# Redesigning a minibinder against a Bacteroidota nucleotidyltransferase

The target is a nucleotidyltransferase from Bacteroidota, or possibly one domain of it.

Target sequence: MEEKLKDTLLLICKLLNKFQVRYVLVGGTAVALNGYYRHSITISGELSDKPDIDIWYNPTYENYYNILKVMQELGQDVTEFMEEQTPDPRKSFFKVEFDDFTLDLLPEIKANIKFMEADKRKGTVEFEGTEVHFINYSDLIEDKKATARKKDLEDIERLRDIRGEE

Starting binder sequence: VLSESERRRLRRRVRRGMRTAREIFRENPGARRVRLLLPFSRDGRRTWLHLILARRDRDDPDSYRMDVYFTRRDR

Backbone model:
């Protein structure tokens, strides 16, 4: 399970780097990168969950079209998006459900943080020659506080325990 | 032309997608468009079901236009 998430992250981040997309990973994947790996588990009942890979991208036109190249490489038909005359990257959310994971492409997060400032503070880790960029600890806490779902509060508590502080 | 089984699955996927998009619009007041790409089997072939939801009214997250179409899926 952890190995599968790592392989998925490498695939996605390799493509993001190949097409020069400015991004930071957020959400549960960022919790794992700031501390411990987390994965989705089938809960009791009849539903199963897939990992969500949440990517916050800088919503410029250049970055938006580079994301479309990533989507095309992932097997998406992006023709309609490429031909759109007045796209608005700042207001465009993508959610792609693959068999093994869900990819969320977000032009904004809930915290009141500018992308360029978060990008300057971002964490970077290298797996098998591939750089992986993710939101840093402090910004992640702020985003989780702003979202304030039960899962997000649990993530905050866990992140604080990892650092052994407040 | 979709079979009855495919029509039933499509209705479920569209309803779920609409719920997802409504949540995104509610949580993001500035959002104008949500693009959902969902797996869907059609005629024994794997496709992407595209749901493109565009907000009609900034003050009502339940007011939107939806475009639905399929593309081939390589993965």
């Amino acid at each position: 399970m952890e190995e599968k998430l790592k392989d998925t992250l490498l695939l996605i981040c390799k493509l993001l780097n190949k097409f020069q997309v400015r991004y930071v990973l957020v959400g549960g994947t960022a919790v794992a990168l700031n501390g411990y790996y987390r994965h989705s588990i089938t809960i009791s009942g009849e539903l199963s969950d897939k990992p969500d890979i949440d990517i916050w991208y800088n919503p410029t036109y250049e970055n938006y079209y580079n994301i479309l190249k990533v989507m095309q490489e992932l097997g998406q038909d992006v023709t309609e998006f490429m031909e759109e005359q007045t796209p608005d990257p700042r207001k465009s959310f993508f959610k792609v459900e693959f068999d093994d994971f869900t990819l969320d492409l977000l032009p904004e997060i809930k915290a009141n943080i500018k992308f360029m400032e978060a990008d300057k503070r971002k964490g970077t880790v290298e797996f098998e020659g591939t750089e992986v960029h993710f939101i840093n600890y402090s910004d992640l806490i702020e985003d989780k506080k702003a979202t304030a779902r039960k899962k997000d509060l649990e993530d905050i508590e866990r992140l604080r325990d990892i650092r052994g502080e407040e | 032309v979709l079979s009855e089984s495919e029509r039933r699955r499509l209705r479920r996927r569209v309803r779920r997608g609409m719920r997802t998009a409504r949540e995104i619009f509610r949580e993001n007041p500035g959002a104008r468009r949500v693009r959902l790409l969902l797996p869907f089997s059609r005629d024994g072939r794997r496709t992407w079901l595209h749901l493109i939801l565009a907000r009609r009214d900034r003050d009502d997250p339940d007011s939107y236009r939806m475009d639905v179409y399929f593309t081939r899926r390589d993965r």

All structures and binding effects described here come from computer prediction, and none from laboratory measurement.

## Step 1: I24V+V34E

The binder's helical Ile24 rests against target Phe93, which Val34, on the binder's first strand, only grazes. Is the I24V+V34E variant worse at binding than the parent sequence?

Yes, it is predicted to be worse, and it is dropped. No reliable complex emerges, but shrinking a nonpolar contact and placing a charge beside an aromatic ring could each contribute.

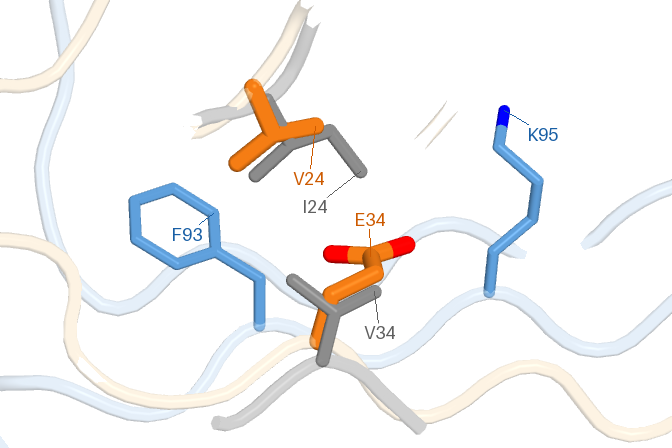
I24V+V34E near target Phe93 and Lys95, with old side chains gray, new ones orange and target residues blue. The close-ups each come from a single predicted structure, whose polar contacts are dashed; the text goes by what most predictions agree on, which may be fewer bonds.

## Step 2: V34A+L36V

On the binder's first strand, Val34 brushes target Phe93 and Leu36 lies against target Lys95. In what direction, if any, would V34A+L36V move binding?

Predicted binding stays about level, and the parent sequence is kept. The variant's placement is uncertain, so the fit of these smaller side chains is unknown.

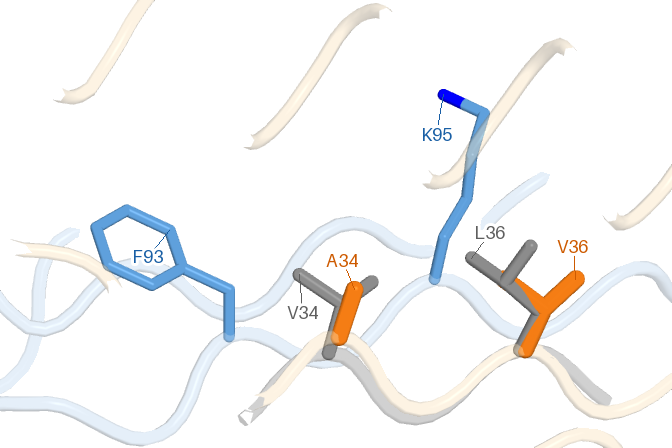
V34A+L36V beside target Phe93 and Lys95.

## Step 3: P39A+R73A

Binder Pro39 touches target Glu97, while Arg73, in a binder loop, forms a salt bridge with target Asp99. Is P39A+R73A an upgrade?

No, it is a predicted downgrade and is set aside. Losing proline's rigidity or arginine's charge might matter, but there is no dependable structure, and the effects cannot be separated.

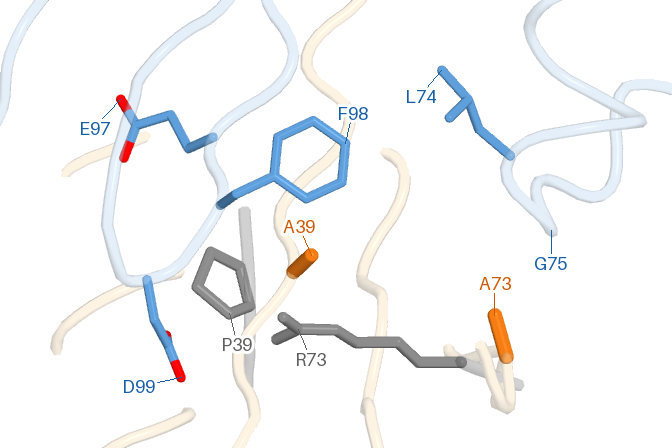
P39A+R73A with target Glu97, Phe98 and Asp99.

## Step 4: L37K

Binder Leu37 nestles against target Gln76 and Val96, and its backbone pairs with target Lys95 and Glu97. Is L37K favourable or unfavourable for binding?

Unfavourable, by prediction, so leucine stays. The complex cannot be modelled with confidence; lysine may give up leucine's branched packing surface without gaining anything in return.

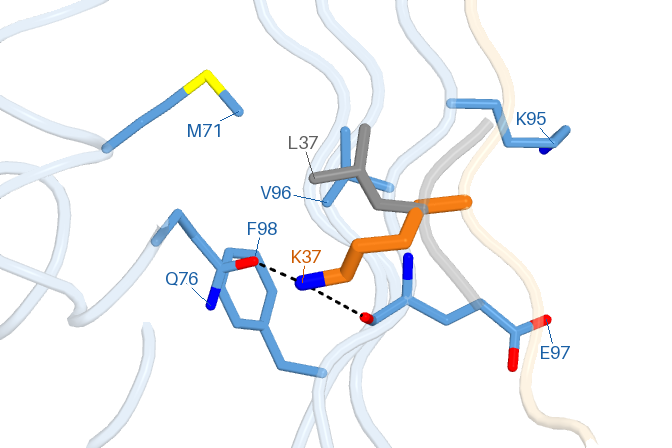
L37K among target Gln76, Lys95, Val96 and Glu97.

## Step 5: V34L+H50M

Binder Val34 makes glancing contact with target Phe93, as does His50, on the binder's second strand, with target Asp77. Is binding worse or better with V34L+H50M?

It is computed to be worse, and neither replacement is kept. With no trustworthy structure for the variant, these faint contacts do not explain the loss.

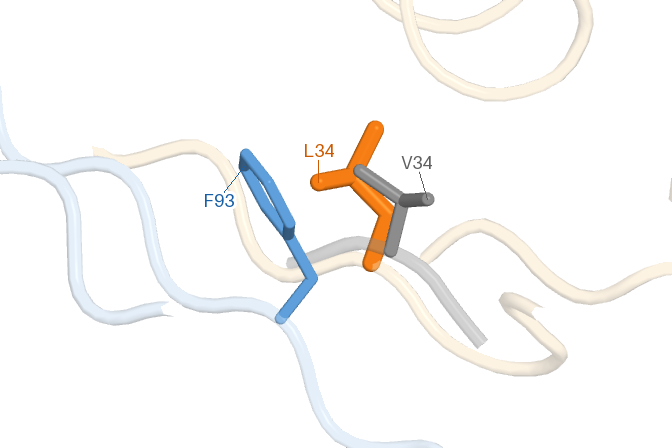
V34L next to target Phe93.

## Step 6: N28P+T71Y

The binder's loop residue Asn28 leans on target Phe93, and its third-strand Thr71 meets target Asp77. Does the N28P+T71Y variant bind worse than the parent sequence?

Yes, the prediction is worse, and the pair is discarded. Its binding geometry is unresolved. Proline could strain the loop, or tyrosine could be too bulky for its site.

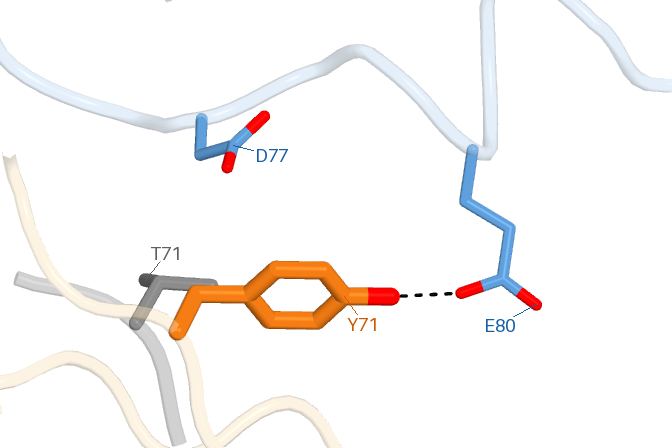
T71Y near target Asp77 and Glu80.

## Step 7: L37W+R73Y

Binder Leu37 contacts target Gln76 and Val96, and binder Arg73 pairs with the charge of target Asp99. Which way, if any, would L37W+R73Y move binding?

Neither way: expected binding is similar, and the parent sequence stands. No reliable model shows whether both aromatic residues are tolerated or one offsets the other.

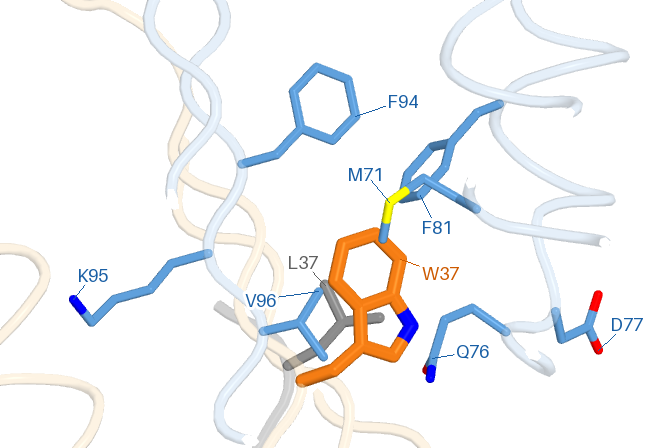
L37W amid target Gln76, Phe81, Phe94 and Val96.

## Step 8: T71V

Binder Thr71 sits against target Asp77. Is T71V an upgrade?

Yes, it is a predicted upgrade and joins the parent sequence. Valine keeps the contact, with a methyl group in place of the hydroxyl. Binder Arg33 gains a hydrogen bond to the backbone of target Thr86, and binder Arg35 gains contacts with target Tyr64 and Ser92, although binder Arg73 loses its salt bridge. Valine's preference for strands may steady the binder's sheet.

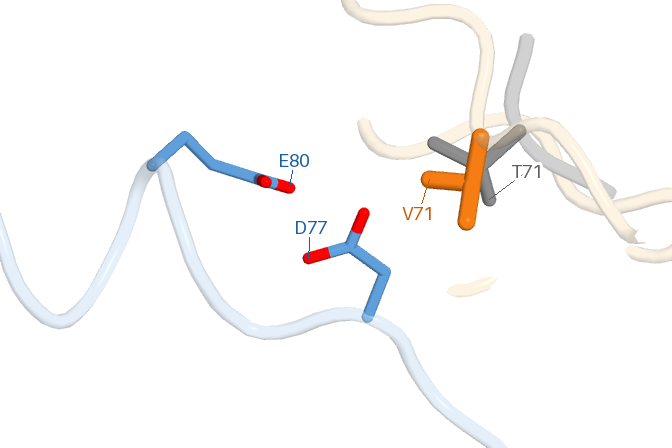
T71V beside target Asp77 and Glu80.

## Step 9: V34I

Binder Val34 only just reaches target Phe93. Is V34I favourable or unfavourable for binding?

It is modelled as unfavourable, so valine remains. Isoleucine engages the ring no better, while binder Arg33 loses its bond to target Thr86 and binder Arg35 its packing against target Tyr64. The added bulk may nudge these neighbours out of position.

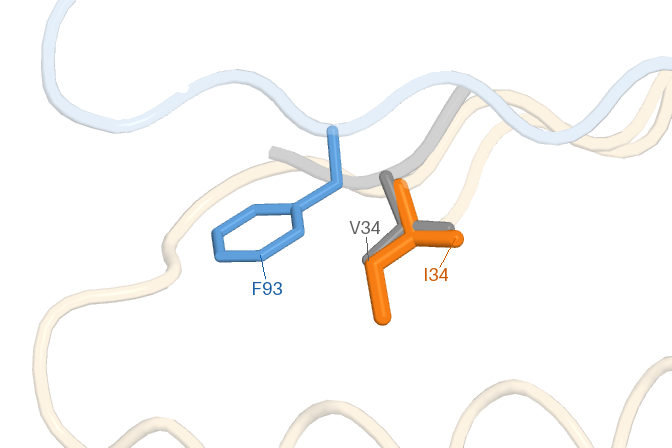
V34I alongside target Phe93.

## Step 10: E27R

Glu27, on the binder's helix, lightly touches target Lys110 and Arg149 in the parent sequence. Is binding worse or better with E27R?

Far worse, according to the prediction, and glutamate is retained. No convincing complex is obtained, but repulsion between arginine and this positive patch is a likely cause.

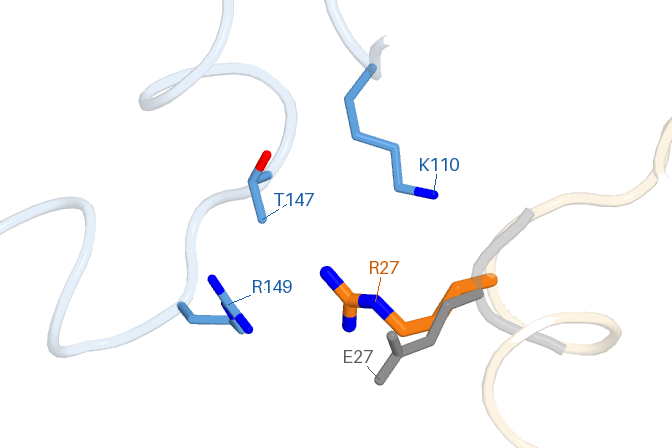
E27R with target Lys110, Thr147 and Arg149.

## Step 11: R35H+Y69R

Binder Arg35 lies against target Tyr64, Phe81 and Phe94, forms a salt bridge with target Glu84, and hydrogen-bonds to target Tyr64, Ser92 and the Pro87 backbone. Tyr69, on the binder's third strand, rests on target Glu80. Is the R35H+Y69R variant worse at binding than the parent sequence?

No, it is predicted to be far better, and both replacements are carried forward. Binder His35 gives up those polar side-chain contacts but keeps its backbone pairing and its packing against target Phe81 and Phe94. Binder Arg69 adds a salt bridge to target Glu80, and binder Glu27 and Arg73 regain theirs to target Lys110 and Asp99, though some other contacts lapse. The new charge pair, a compact ring on the aromatic patch, or both could explain the gain.

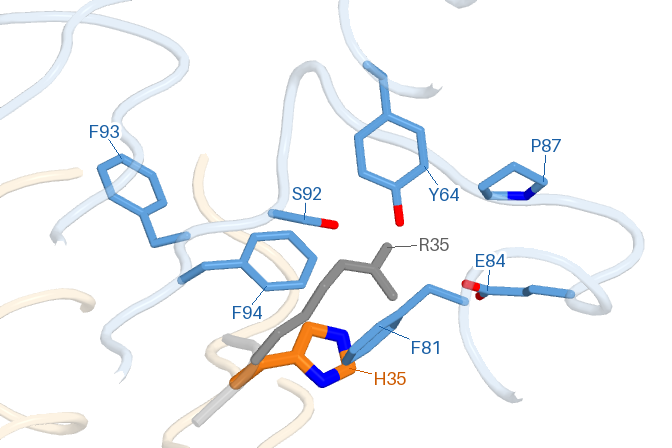
R35H among target Tyr64, Phe81, Glu84 and Phe94.

## Step 12: E27N+R32E

Binder Glu27 forms a salt bridge with target Lys110. The binder's loop residue Arg32 forms one with target Asp88 and also contacts target Lys91. In what direction, if any, would E27N+R32E move binding?

Sharply downward in the prediction, so the pair is rejected. Binder Asn27 has only a backbone hydrogen bond with target Lys110, binder Glu32 bridges to target Lys91 instead of Asp88, and binder His50 loses a hydrogen bond to target Glu80. Removing the charge at position 27 is a plausible cause, though this step does not isolate it.

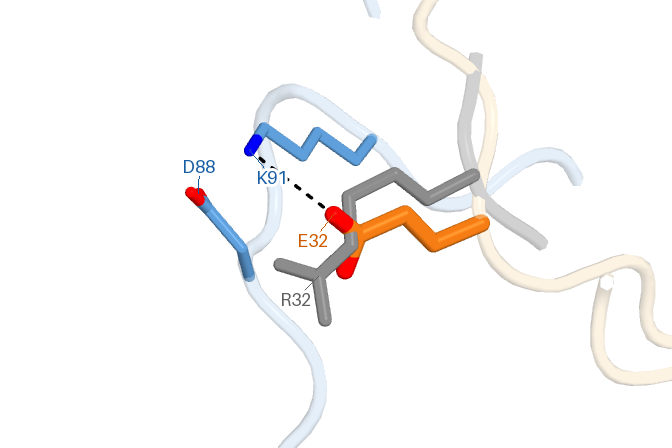
R32E near target Asp88 and Lys91.

## Step 13: R32Q+H35W

Binder Arg32 engages target Asp88 and Lys91, while binder His35 sits on target Phe81 and Phe94. Is R32Q+H35W an upgrade?

No, it is computed to be a large downgrade and is not kept. Binder Gln32 lacks the salt bridge to target Asp88, and binder Trp35 extends its packing to target Tyr64. Binder Glu27 and His50 lose contacts with target Lys110 and Glu80, respectively. The large ring may shift the binder, but either replacement could be responsible.

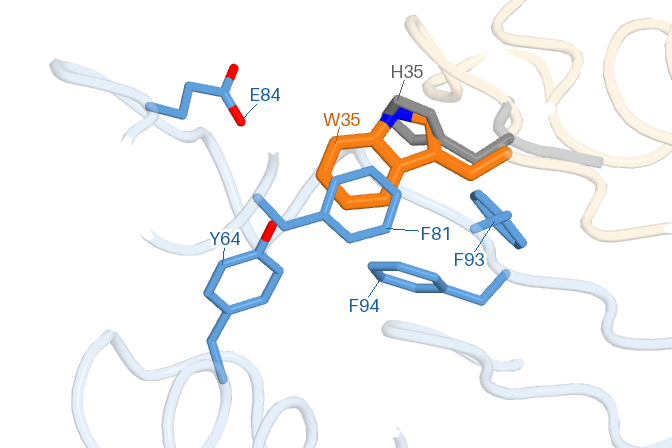
H35W with target Tyr64, Phe81 and Phe94.

## Step 14: N28G

Binder Asn28, just past the helix, lies against target Phe93. Is N28G favourable or unfavourable for binding?

Strongly unfavourable in the prediction, so asparagine stays. The variant cannot be placed reliably, but glycine offers the ring no side chain and may loosen the loop.

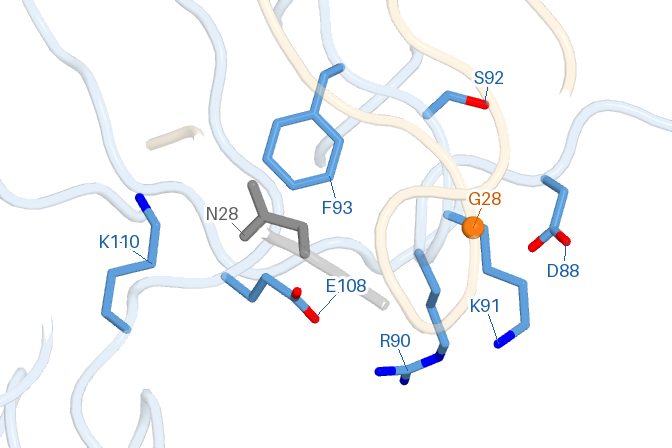
N28G laid onto the parent sequence's pose, near target Lys91, Phe93 and Lys110.

## Step 15: L37P+R73K

Binder Leu37 touches target Gln76 and Val96 and shares backbone hydrogen bonds with target Lys95 and Glu97. Binder Arg73 bridges to target Asp99. Is binding worse or better with L37P+R73K?

It is expected to be much worse, and the parent sequence is unchanged. Binder Pro37, lacking an amide hydrogen, loses the bond to target Lys95. Binder Lys73 finds no lasting partner, and binder Trp48 slips off target Val96. Broken strand pairing probably contributes, perhaps along with the lost salt bridge.

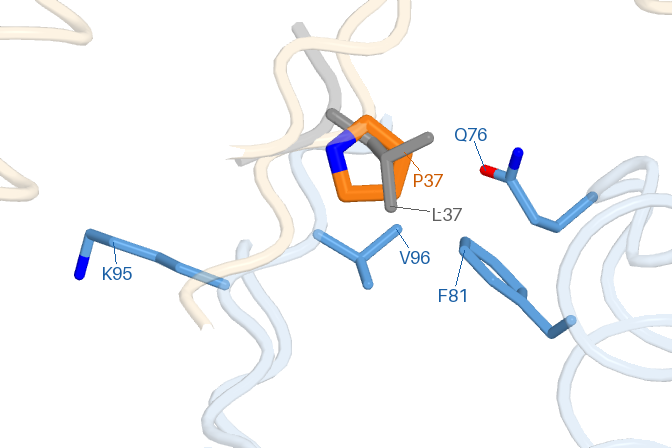
L37P beside target Gln76, Phe81, Lys95 and Val96.

## Step 16: S5A

Ser5, early in the binder's helix, has no persistent contact with the target. Is the S5A variant worse at binding than the parent sequence?

No, their predictions are comparable, and serine is kept. Alanine makes no steady contact either, which probably explains the result, although binder Arg33 now touches target Ser92.

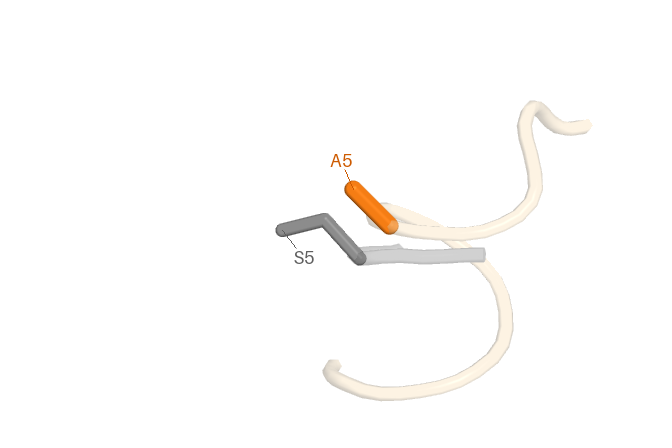
S5A, with no target residue close enough to be drawn.

## Step 17: L37R

The side chain of binder Leu37 rests against target Gln76 and Val96. Which way, if any, would L37R move binding?

Upward, by prediction, and L37R enters the parent sequence. Binder Arg37 preserves the backbone pairing and the contact with target Val96, reaches target Phe81, and hydrogen-bonds to target Gln76 and the Asp77 backbone. Its hydrocarbon stem seems to stand in for leucine while its broad tip adds polar bonds. Lysine may lack that reach and geometry, though step 4 uses a different parent sequence.

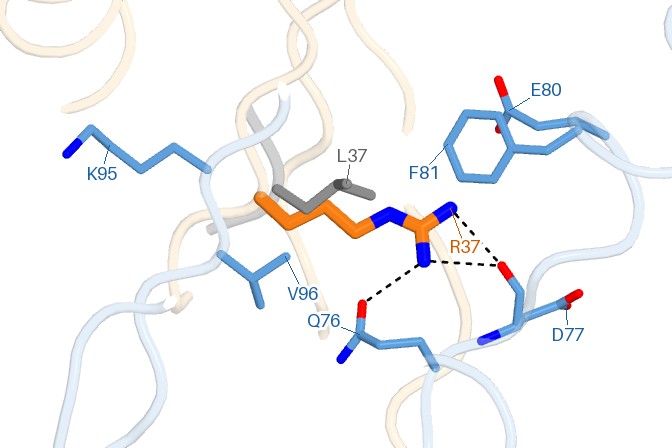
L37R among target Gln76, Asp77, Phe81 and Val96.

## Step 18: R32E

Binder Arg32 now meets only target Lys91, through packing and backbone pairing. Is R32E an upgrade?

No, the prediction makes it more of a sidegrade, and arginine stays. Glutamate keeps the same contacts, which apparently depend little on charge. This points to E27N as the main liability in step 12, with the caveat that binder Arg32 also has a salt bridge to lose there.

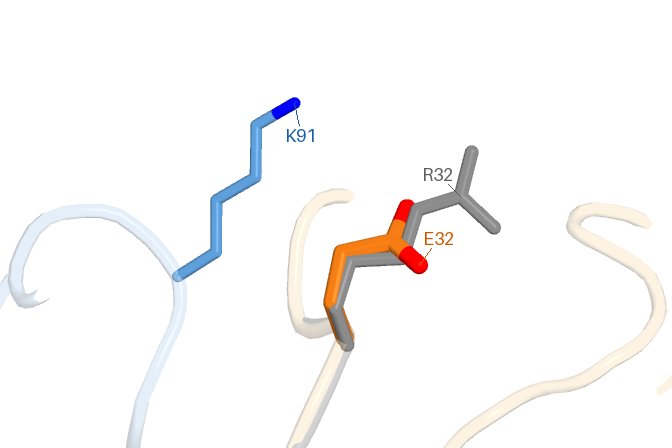
R32E next to target Lys91.

## What the target wants from a binder

The best design carries R35H+L37R+Y69R+T71V. Its interface is modelled with confidence, and it is predicted to bind far better than the starting design.

Final binder sequence: VLSESERRRLRRRVRRGMRTAREIFRENPGARRVHLRLPFSRDGRRTWLHLILARRDRDDPDSYRMDVRFVRRDR

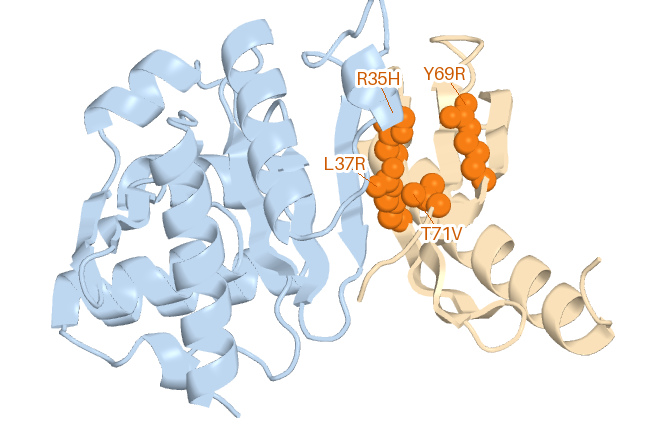
The whole final complex, with the target pale blue, the binder pale orange and side chains that differ from the start as orange spheres.

The predictions favour a binder strand that pairs with the target's backbone, joining binder positions 32, 33, 35 and 37 to target Lys91, Phe93, Lys95 and Glu97. Along it, they prefer arginine at 37, which combines packing with hydrogen bonding. They also favour a compact histidine at 35, over target Phe81 and Phe94, together with arginine at 69, opposite target Glu80; these two are supported only as a pair. A small, branched valine suits binder position 71.

Around that strand, the favoured design covers target Phe93 with binder Ile24, Asn28 and Ala31, and lays binder Trp48 over target Val96 and Phe98. Its charges complement the target's: binder Glu27 faces target Lys110 and Arg149, while binder Arg16 meets target Glu97, binder Arg33 meets target Glu84, and binder Arg46 and Arg73 meet target Asp99.

In the binder, the predictions argue against arginine at 27, glycine at 28, isoleucine at 34 and lysine at 37. Less directly, paired replacements warn against removing the charge at 27, tryptophan at 35 and proline at 37. Positions 5 and 32 look more forgiving, since S5A and R32E each leave predicted binding about where it is.